# An antibody Fv against a Pseudomonas DUF305 protein

The binder covers a helical surface of a DUF305 domain-containing protein from Pseudomonas, where acidic and basic side chains lie among small hydrophobic patches. All structures and outcomes here are computed, and none is measured.

Target: MKSESMPMPSEQMDHSKMDGMKKMGGMSKTGDVDYDFAANMRMHHQMAVKMAQAELKSGKNPEMLRMAKDIIAAQEKEIAVFDQWIKTNKKP

Starting Fv: VH: EVKLVESGEGLVKPGGSLKLSCAASGFTFSFHAMSWVRQTPEKRLDWVAYIWGTLGLTYYADTVKGRFTISRDNARNTLYLQMSSLKSEDTAMYYCTRINDGPGRWGMDVWGTGTTVTVSS VL: DIVMTQSQKFMSTSVGDRVSVTCKASQNVIDGVAWYQQKSGQSPKVVIYSASNRASGVPDRFTGSGSGTDFTLTISNVQSEDLAEYFCHQGVGSSETFGGGTKLEIK

Structure prediction before any mutation:
Amino acid sequence: MKSESMPMPSEQMDHSKMDGMKKMGGMSKTGDVDYDFAANMRMHHQMAVKMAQAELKSGKNPEMLRMAKDIIAAQEKEIAVFDQWIKTNKKP
Amino acid sequence: EVKLVESGEGLVKPGGSLKLSCAASGFTFSFHAMSWVRQTPEKRLDWVAYIWGTLGLTYYADTVKGRFTISRDNARNTLYLQMSSLKSEDTAMYYCTRINDGPGRWGMDVWGTGTTVTVSS
Amino acid sequence: DIVMTQSQKFMSTSVGDRVSVTCKASQNVIDGVAWYQQKSGQSPKVVIYSASNRASGVPDRFTGSGSGTDFTLTISNVQSEDLAEYFCHQGVGSSETFGGGTKLEIK
Repeated sequence: MKSESMPMPSEQMDHSKMDGMKKMGGMSKTGDVDYDFAANMRMHHQMAVKMAQAELKSGKNPEMLRMAKDIIAAQEKEIAVFDQWIKTNKKP
Repeated sequence: EVKLVESGEGLVKPGGSLKLSCAASGFTFSFHAMSWVRQTPEKRLDWVAYIWGTLGLTYYADTVKGRFTISRDNARNTLYLQMSSLKSEDTAMYYCTRINDGPGRWGMDVWGTGTTVTVSS
Repeated sequence: DIVMTQSQKFMSTSVGDRVSVTCKASQNVIDGVAWYQQKSGQSPKVVIYSASNRASGVPDRFTGSGSGTDFTLTISNVQSEDLAEYFCHQGVGSSETFGGGTKLEIK
């Protein structure tokens, strides 16, 4: 049984993959810090947009609905910036 | 200058199909949510659909859901509305709009000149 | 859907007067209301965002107020070019709805 939350070798990452990383489609680990940041933050933003979409679909509180729209608007622009940077700076 | 120009006007019979286009210029198209709004002969404004800029999430008015499809081509700066199973109540002037989606400022800040759809036997 | 009701379809006023166009939401929309002006033969144009924020280029005589369910567009010192139809609009959540419009006539 695993009570540790600290980063571990690839085996620990594989365990975390059952919940969070499957949703995010896996983390980038090329060793290029800038590339890995852009790829992983882009994936994190996509998850946040999906959460905000669920709020728009089923939420009832107008403050939270406005927050969801604001989140989508801001983070979609950042996804576009990350996508362009990755395209022009592609390194495994 | 920011500009939206619709095209694809037509006269169609009930049950028919029509595709509208909207050419956008003067802004970063992919940064903005876009929508279609129609104005009926009675001058009522009815929102039809909107689409988000990058991931392309879509939302539809209940009256068109399942019959209309909003889409965009960010490489060509073009918004589309594919209409099918058209009804006489779809007769309207169709406007392409840009949504100002800054924090807490949601609203249609740019409107095209409109294109007419007439559904008549 | 949130229904936006503009109870007055027509309003008549004179140059220099002050007029208020009202809009009521069927449920709380906080300040998520915009106002649009449409002159004859033209596309609508946004004049107010977020209940009270004037859009760029809109004269100071246009003011918006309200929150929750009751909203007002006030035009002070009305000018002849203010002849138009005015629509309120809400965009809280996933659907968008417009009021039925109020046509302002200037004598």

HC and LC denote the heavy and light chains, each numbered sequentially. Residues without a chain label belong to the target. The parent is the best design at the time of each trial.

## The loops around Pro62 and Glu76

Trial 1 combines HC p.Pro103Arg + p.Gly104Trp with LC p.Ile30Glu + p.Val92Met. HC Pro103 grazes Asp70, and the HC Gly104 backbone hydrogen-bonds to it. LC Ile30 lies against Pro62, Glu63 and Arg66, and LC Val92 against Pro62 and Leu65. The model says these mutations greatly weaken the interface. It cannot place the variant reliably, and no single mutation can be blamed.

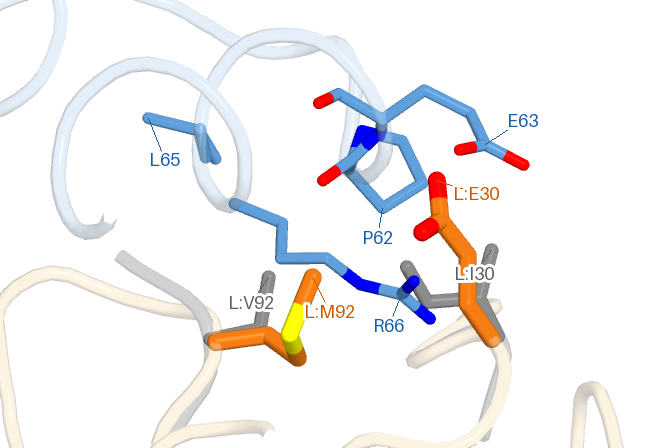
LC p.Val92Met + p.Ile30Glu overlaid on the parent's pose near Pro62, Glu63, Leu65 and Arg66, with old side chains gray, new ones orange and target residues blue. Only one of the repeated predictions is pictured each time, with dashes for its possible hydrogen bonds; the text goes by what most predictions agree on, which may be fewer bonds.

Trial 2 makes HC p.Gly53Phe + p.Pro103Glu and LC p.Ile30Thr + p.Val92Ile. Three sites repeat from trial 1, while HC Gly53 hydrogen-bonds to Glu76 through its backbone. The variant is predicted to bind far less strongly than the parent. Its placement is again uncertain. A new acid near Asp70 may contribute, but that mutation is not isolated.

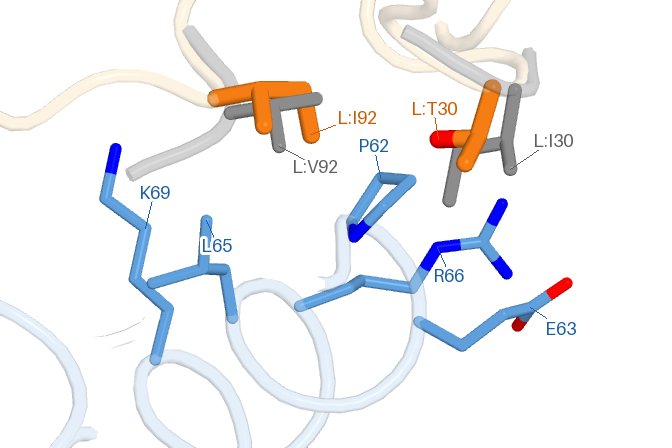
LC p.Val92Ile + p.Ile30Thr overlaid on the parent's pose near Pro62, Glu63, Leu65, Arg66 and Lys69.

Trial 3, HC p.Gly56Leu, replaces a CDR-H2 glycine that only brushes Glu76. The predicted effect on binding is neutral, and the parent stays. The leucine finds no lasting contact, which suggests room for bulk here but nothing for it to grip.

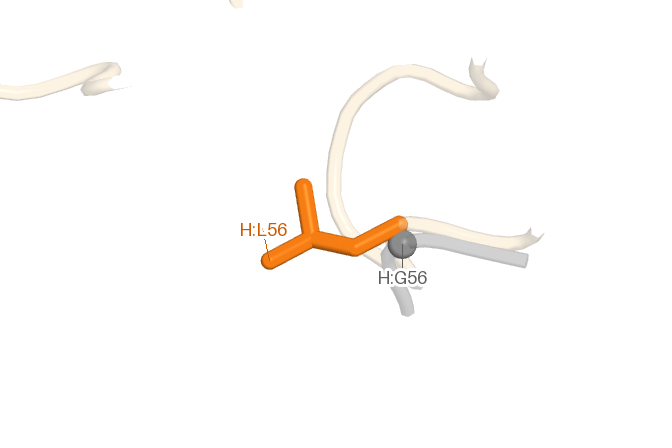
HC p.Gly56Leu, with no target residue near enough to draw.

## The light chain, Arg66 and Lys69

Trial 4, LC p.Val92Leu, lengthens the side chain resting on Pro62 and Leu65. This binder is a comparable predicted hit to the parent and is not kept. Leucine retains both contacts and reaches Arg66, but HC Tyr59 leaves Leu56, so gains and losses may cancel.

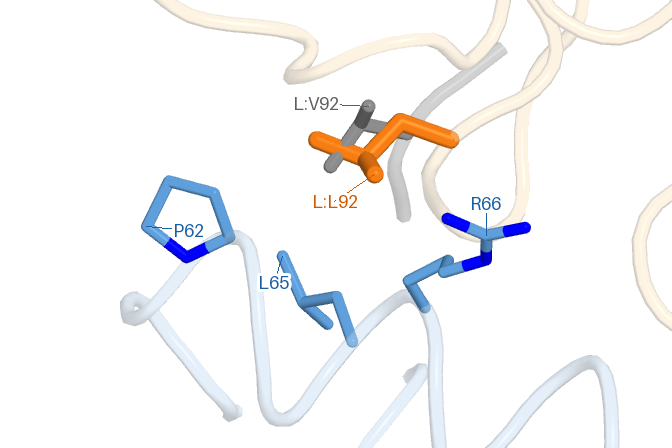
LC p.Val92Leu beside Pro62, Leu65 and Arg66.

Trial 5, LC p.Ile30Tyr, puts a ring in place of the branched side chain touching Pro62, Glu63 and Arg66. The model says the interface is about as strong as before, and the parent stays. Tyrosine covers Pro62 and Glu63 but gives up Arg66. LC Val92 picks up that contact, perhaps compensating.

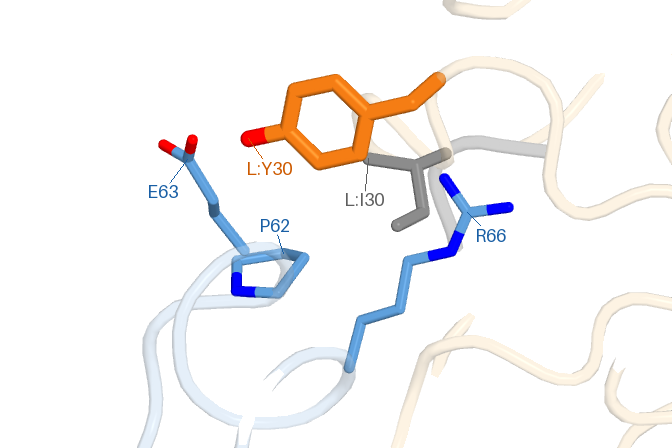
LC p.Ile30Tyr beside Pro62, Glu63 and Arg66.

Trial 6 joins HC p.Leu57Met to LC p.Gly91Lys + p.Val92Trp + p.Gly93Asp. HC Leu57 touches Gln53, LC Val92 meets Pro62 and Leu65, and both glycines hydrogen-bond to Lys69 through their backbones. Predicted binding is far weaker than the parent's. No dependable complex emerges. Three larger residues in a row may distort the CDR-L3 turn that holds Lys69.

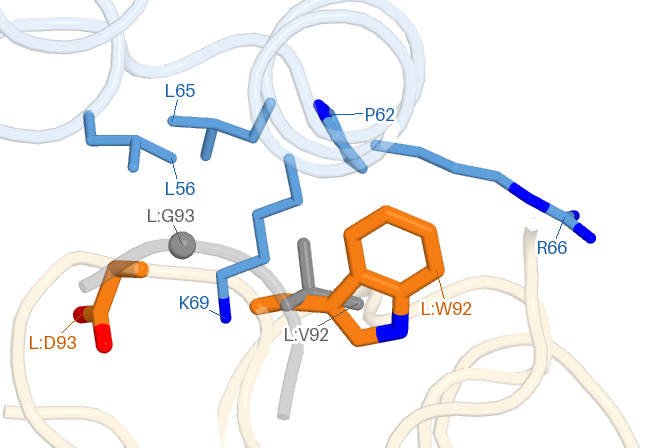
LC p.Val92Trp + p.Gly93Asp with Leu56, Pro62, Leu65, Arg66 and Lys69.

Trial 7, LC p.Ile30His, returns to the isoleucine over Pro62, Glu63 and Arg66. The computed effect on binding is negative. Histidine keeps Pro62 and Glu63 and loses Arg66, just as tyrosine does, so that loss alone cannot explain the result. Its smaller, more polar ring may cover the patch less well, and no neighbor takes over Arg66.

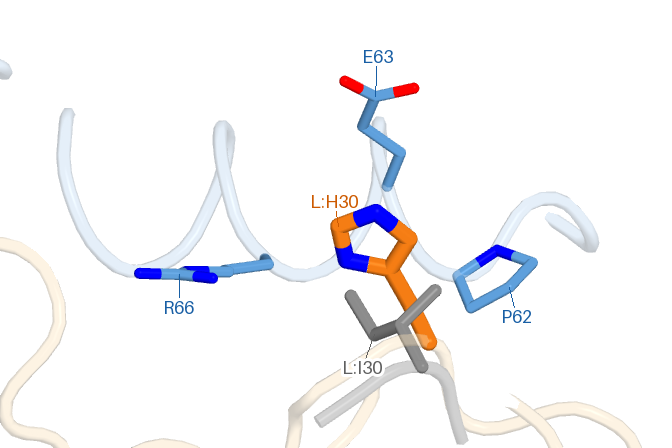
LC p.Ile30His beside Pro62, Glu63 and Arg66.

Trial 8 combines HC p.Tyr50Asp + p.Gly102Val with LC p.Asp31Asn + p.Gly91Asn. HC Tyr50 skims Leu56 and Lys69, and HC Gly102 skims Asp70. LC Asp31 forms a salt bridge with Arg66, and the LC Gly91 backbone bonds to Lys69. This binder is a weaker predicted hit than the parent. Neither new HC residue holds a contact, while LC Asn91 preserves the backbone bond. LC Asn31 reduces the salt bridge to a hydrogen bond, a plausible cost that this combination cannot isolate.

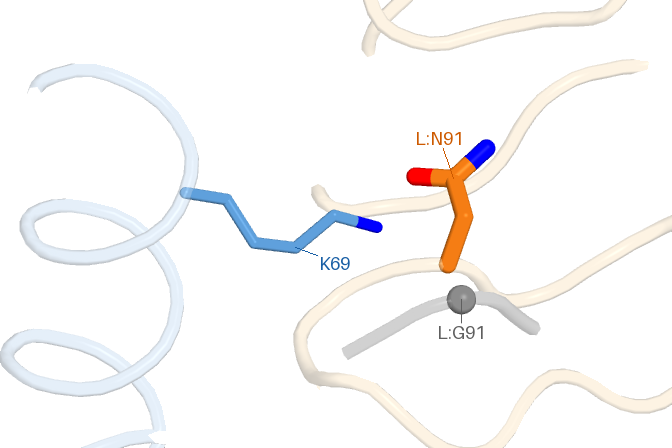
LC p.Gly91Asn beside Lys69.

## CDR-H2, from Gln53 to Ala80

Trial 9, HC p.Tyr59His, changes the ring that rests on Leu56. The model says this strengthens the interface, and the variant becomes the parent. Histidine keeps Leu56, touches Lys57 and hydrogen-bonds to Gln53, while the HC Thr58 backbone bonds to Lys57. These additions appear to outweigh lost LC contacts, including the bond from LC Gly93 to Lys69.

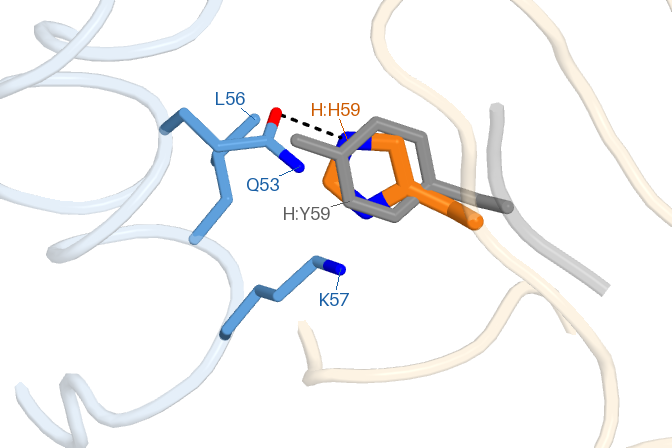
HC p.Tyr59His beside Gln53, Leu56 and Lys57.

Trial 10 makes HC p.Gly53Phe + p.Leu55Ile + p.Pro103Ser and LC p.Ile30Thr. HC Gly53 and HC Leu55 bond to Glu76 through their backbones, and the leucine also touches Gln46, Val49 and Glu76. HC Pro103 grazes Asp70, and LC Ile30 covers Pro62, Glu63 and Arg66. The variant is expected to bind less strongly than the parent. HC Phe53 keeps its bond and reaches Lys77, but HC Ile55 leaves Glu76 for Lys50. HC Ser103 holds no contact, and LC Thr30 loses Arg66. The lost grip at HC position 55 is one possible cause.

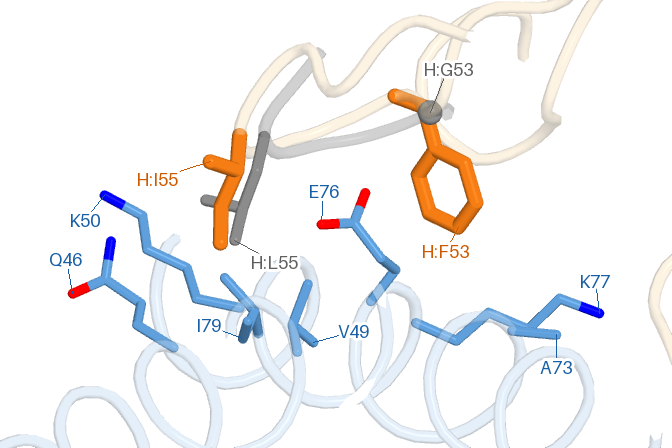
HC p.Leu55Ile + p.Gly53Phe with Gln46, Val49, Lys50, Glu76 and Lys77.

Trial 11, HC p.Thr54Ile, replaces a threonine that touches Glu76 and Ile79 and hydrogen-bonds to Glu76 through both backbone and hydroxyl. The predicted effect on binding is positive, making this the new parent. Isoleucine keeps the backbone bond and lies against Glu76, Lys77 and Ala80. Burying alanine and the aliphatic stems of charged residues probably repays the lost hydroxyl bond.

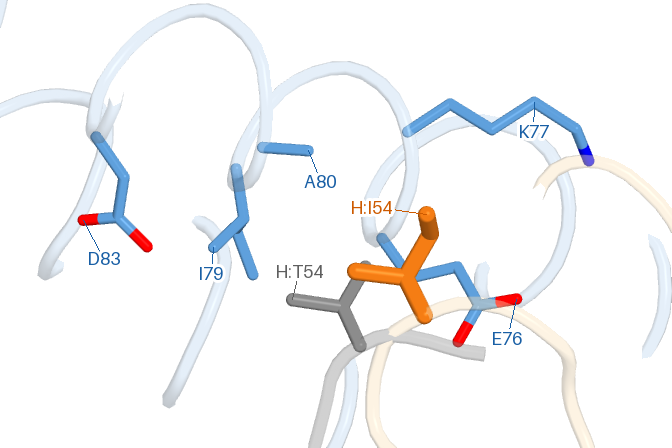
HC p.Thr54Ile among Glu76, Lys77, Ile79 and Ala80.

Trial 12, HC p.His59Tyr, reverts the histidine, which now touches Leu56 and Lys57 without bonding to Gln53. This binder is a comparable predicted hit, so the parent stays. Tyrosine contacts only Leu56, but LC Gly93 bonds to Lys69 again and LC Ser94 to the Leu56 backbone. Histidine's earlier advantage seems to depend on context.

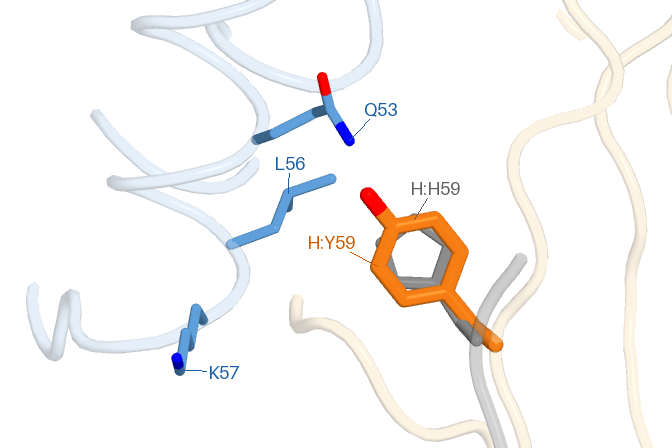
HC p.His59Tyr beside Gln53, Leu56 and Lys57.

## The charged stretch from Arg66 to Glu76

Trial 13 is HC p.Leu57Ile + p.His59Tyr + p.Gly104Lys + p.Gly107Ala. HC Leu57 touches Gln53, HC His59 meets Leu56 and Lys57, HC Gly104 bonds to Asp70, and HC Gly107 has no stable contact. The model says the set strengthens the interface, and all four mutations carry forward. HC Ile57 keeps Gln53, HC Tyr59 keeps Leu56, and HC Ala107 stays clear of the target. HC Lys104 retains the backbone bond and lies along Arg66, while LC Gly93 regains Lys69. The tyrosine alone is neutral in trial 12, so the gain probably involves the other mutations, though none can be credited individually.

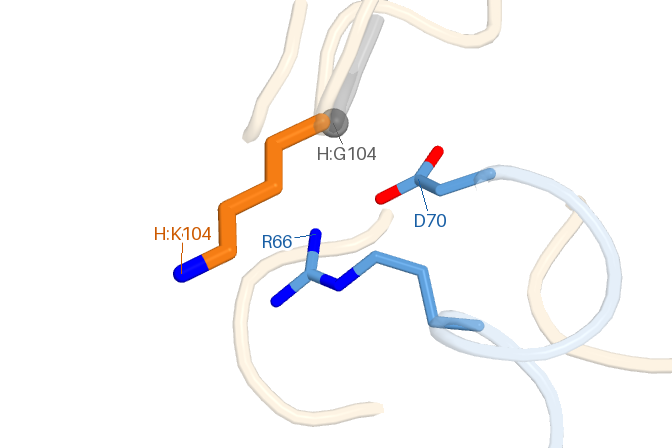
HC p.Gly104Lys beside Arg66 and Asp70.

Trial 14, LC p.Asp31Arg, reverses the charge of Arg66's salt-bridge partner. The variant is predicted to bind far less strongly than the parent. The model finds no trustworthy arrangement, probably because an attractive pair becomes two opposing arginines. This fits the milder loss in trial 8, which includes a neutral asparagine here.

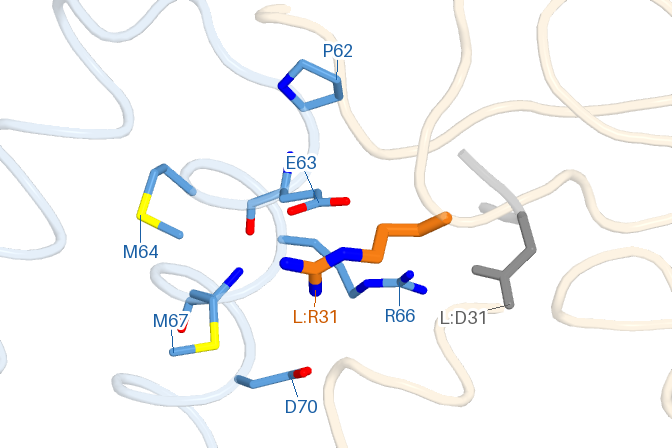
LC p.Asp31Arg overlaid on the parent's pose near Glu63, Arg66, Met67 and Asp70.

Trial 15, HC p.Gly56Asp, changes the glycine at the fringe of Glu76. The computed effect on binding is negative. Aspartate makes no lasting contact, and HC Ile54 loses Lys77. Since leucine is tolerated here in the starting design, negative charge near Glu76 is a likelier cause than size.

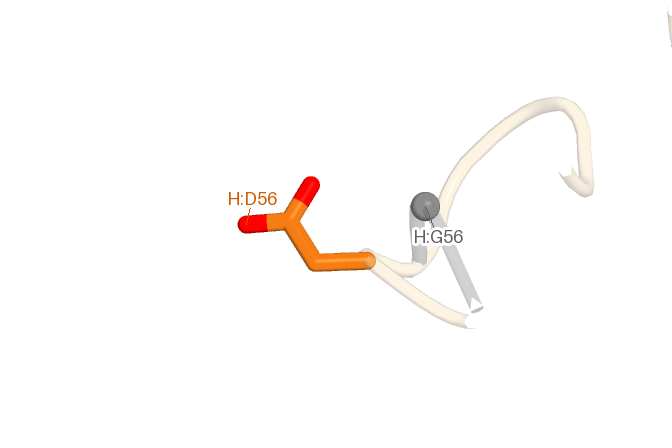
HC p.Gly56Asp, with no target residue near enough to draw.

## The whole interface

The best design comes from trial 13 and differs from the start by HC p.Thr54Ile + p.Leu57Ile + p.Gly104Lys + p.Gly107Ala. It is predicted to bind far better than the starting Fv, with a confidently modelled interface.

Final Fv: VH: EVKLVESGEGLVKPGGSLKLSCAASGFTFSFHAMSWVRQTPEKRLDWVAYIWGILGITYYADTVKGRFTISRDNARNTLYLQMSSLKSEDTAMYYCTRINDGPKRWAMDVWGTGTTVTVSS VL: DIVMTQSQKFMSTSVGDRVSVTCKASQNVIDGVAWYQQKSGQSPKVVIYSASNRASGVPDRFTGSGSGTDFTLTISNVQSEDLAEYFCHQGVGSSETFGGGTKLEIK

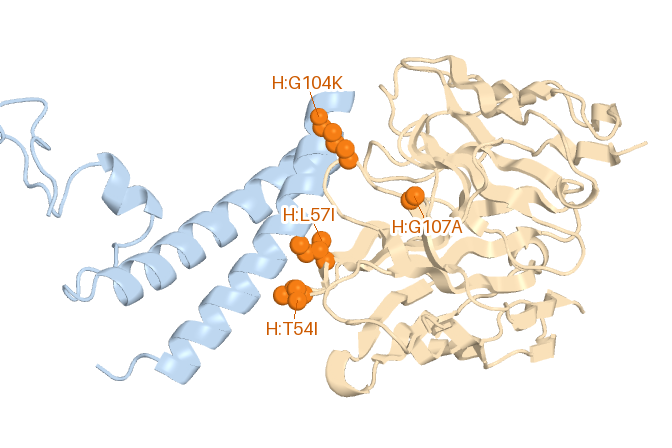
The final complex, with the target pale blue, the binder pale orange and side chains that differ from the start as orange spheres.

The predictions favor a binder that holds the target's charges and covers the nonpolar surface between them. Arg66 wants an acid at LC position 31. The best design also pairs Lys69 with LC Glu96 and Lys77 with HC Asp101, and rests HC Trp52 and HC Trp106 against Lys69, although no trial varies these residues. Backbone hydrogen bonds run from HC positions 53 to 55 to Glu76, from HC position 104 to Asp70, and from the CDR-L3 glycines to Lys69.

Among side chains, the modelled preference is for isoleucine over threonine at HC position 54, with aliphatic residues at HC positions 55 and 57 and tyrosine or histidine at HC position 59. Around Pro62, isoleucine or tyrosine suits LC position 30, and valine or leucine suits LC position 92. The predictions disfavor arginine at LC position 31, histidine at LC position 30 and aspartate at HC position 56. Less certainly, they also argue against crowding the CDR-L3 turn with several large side chains.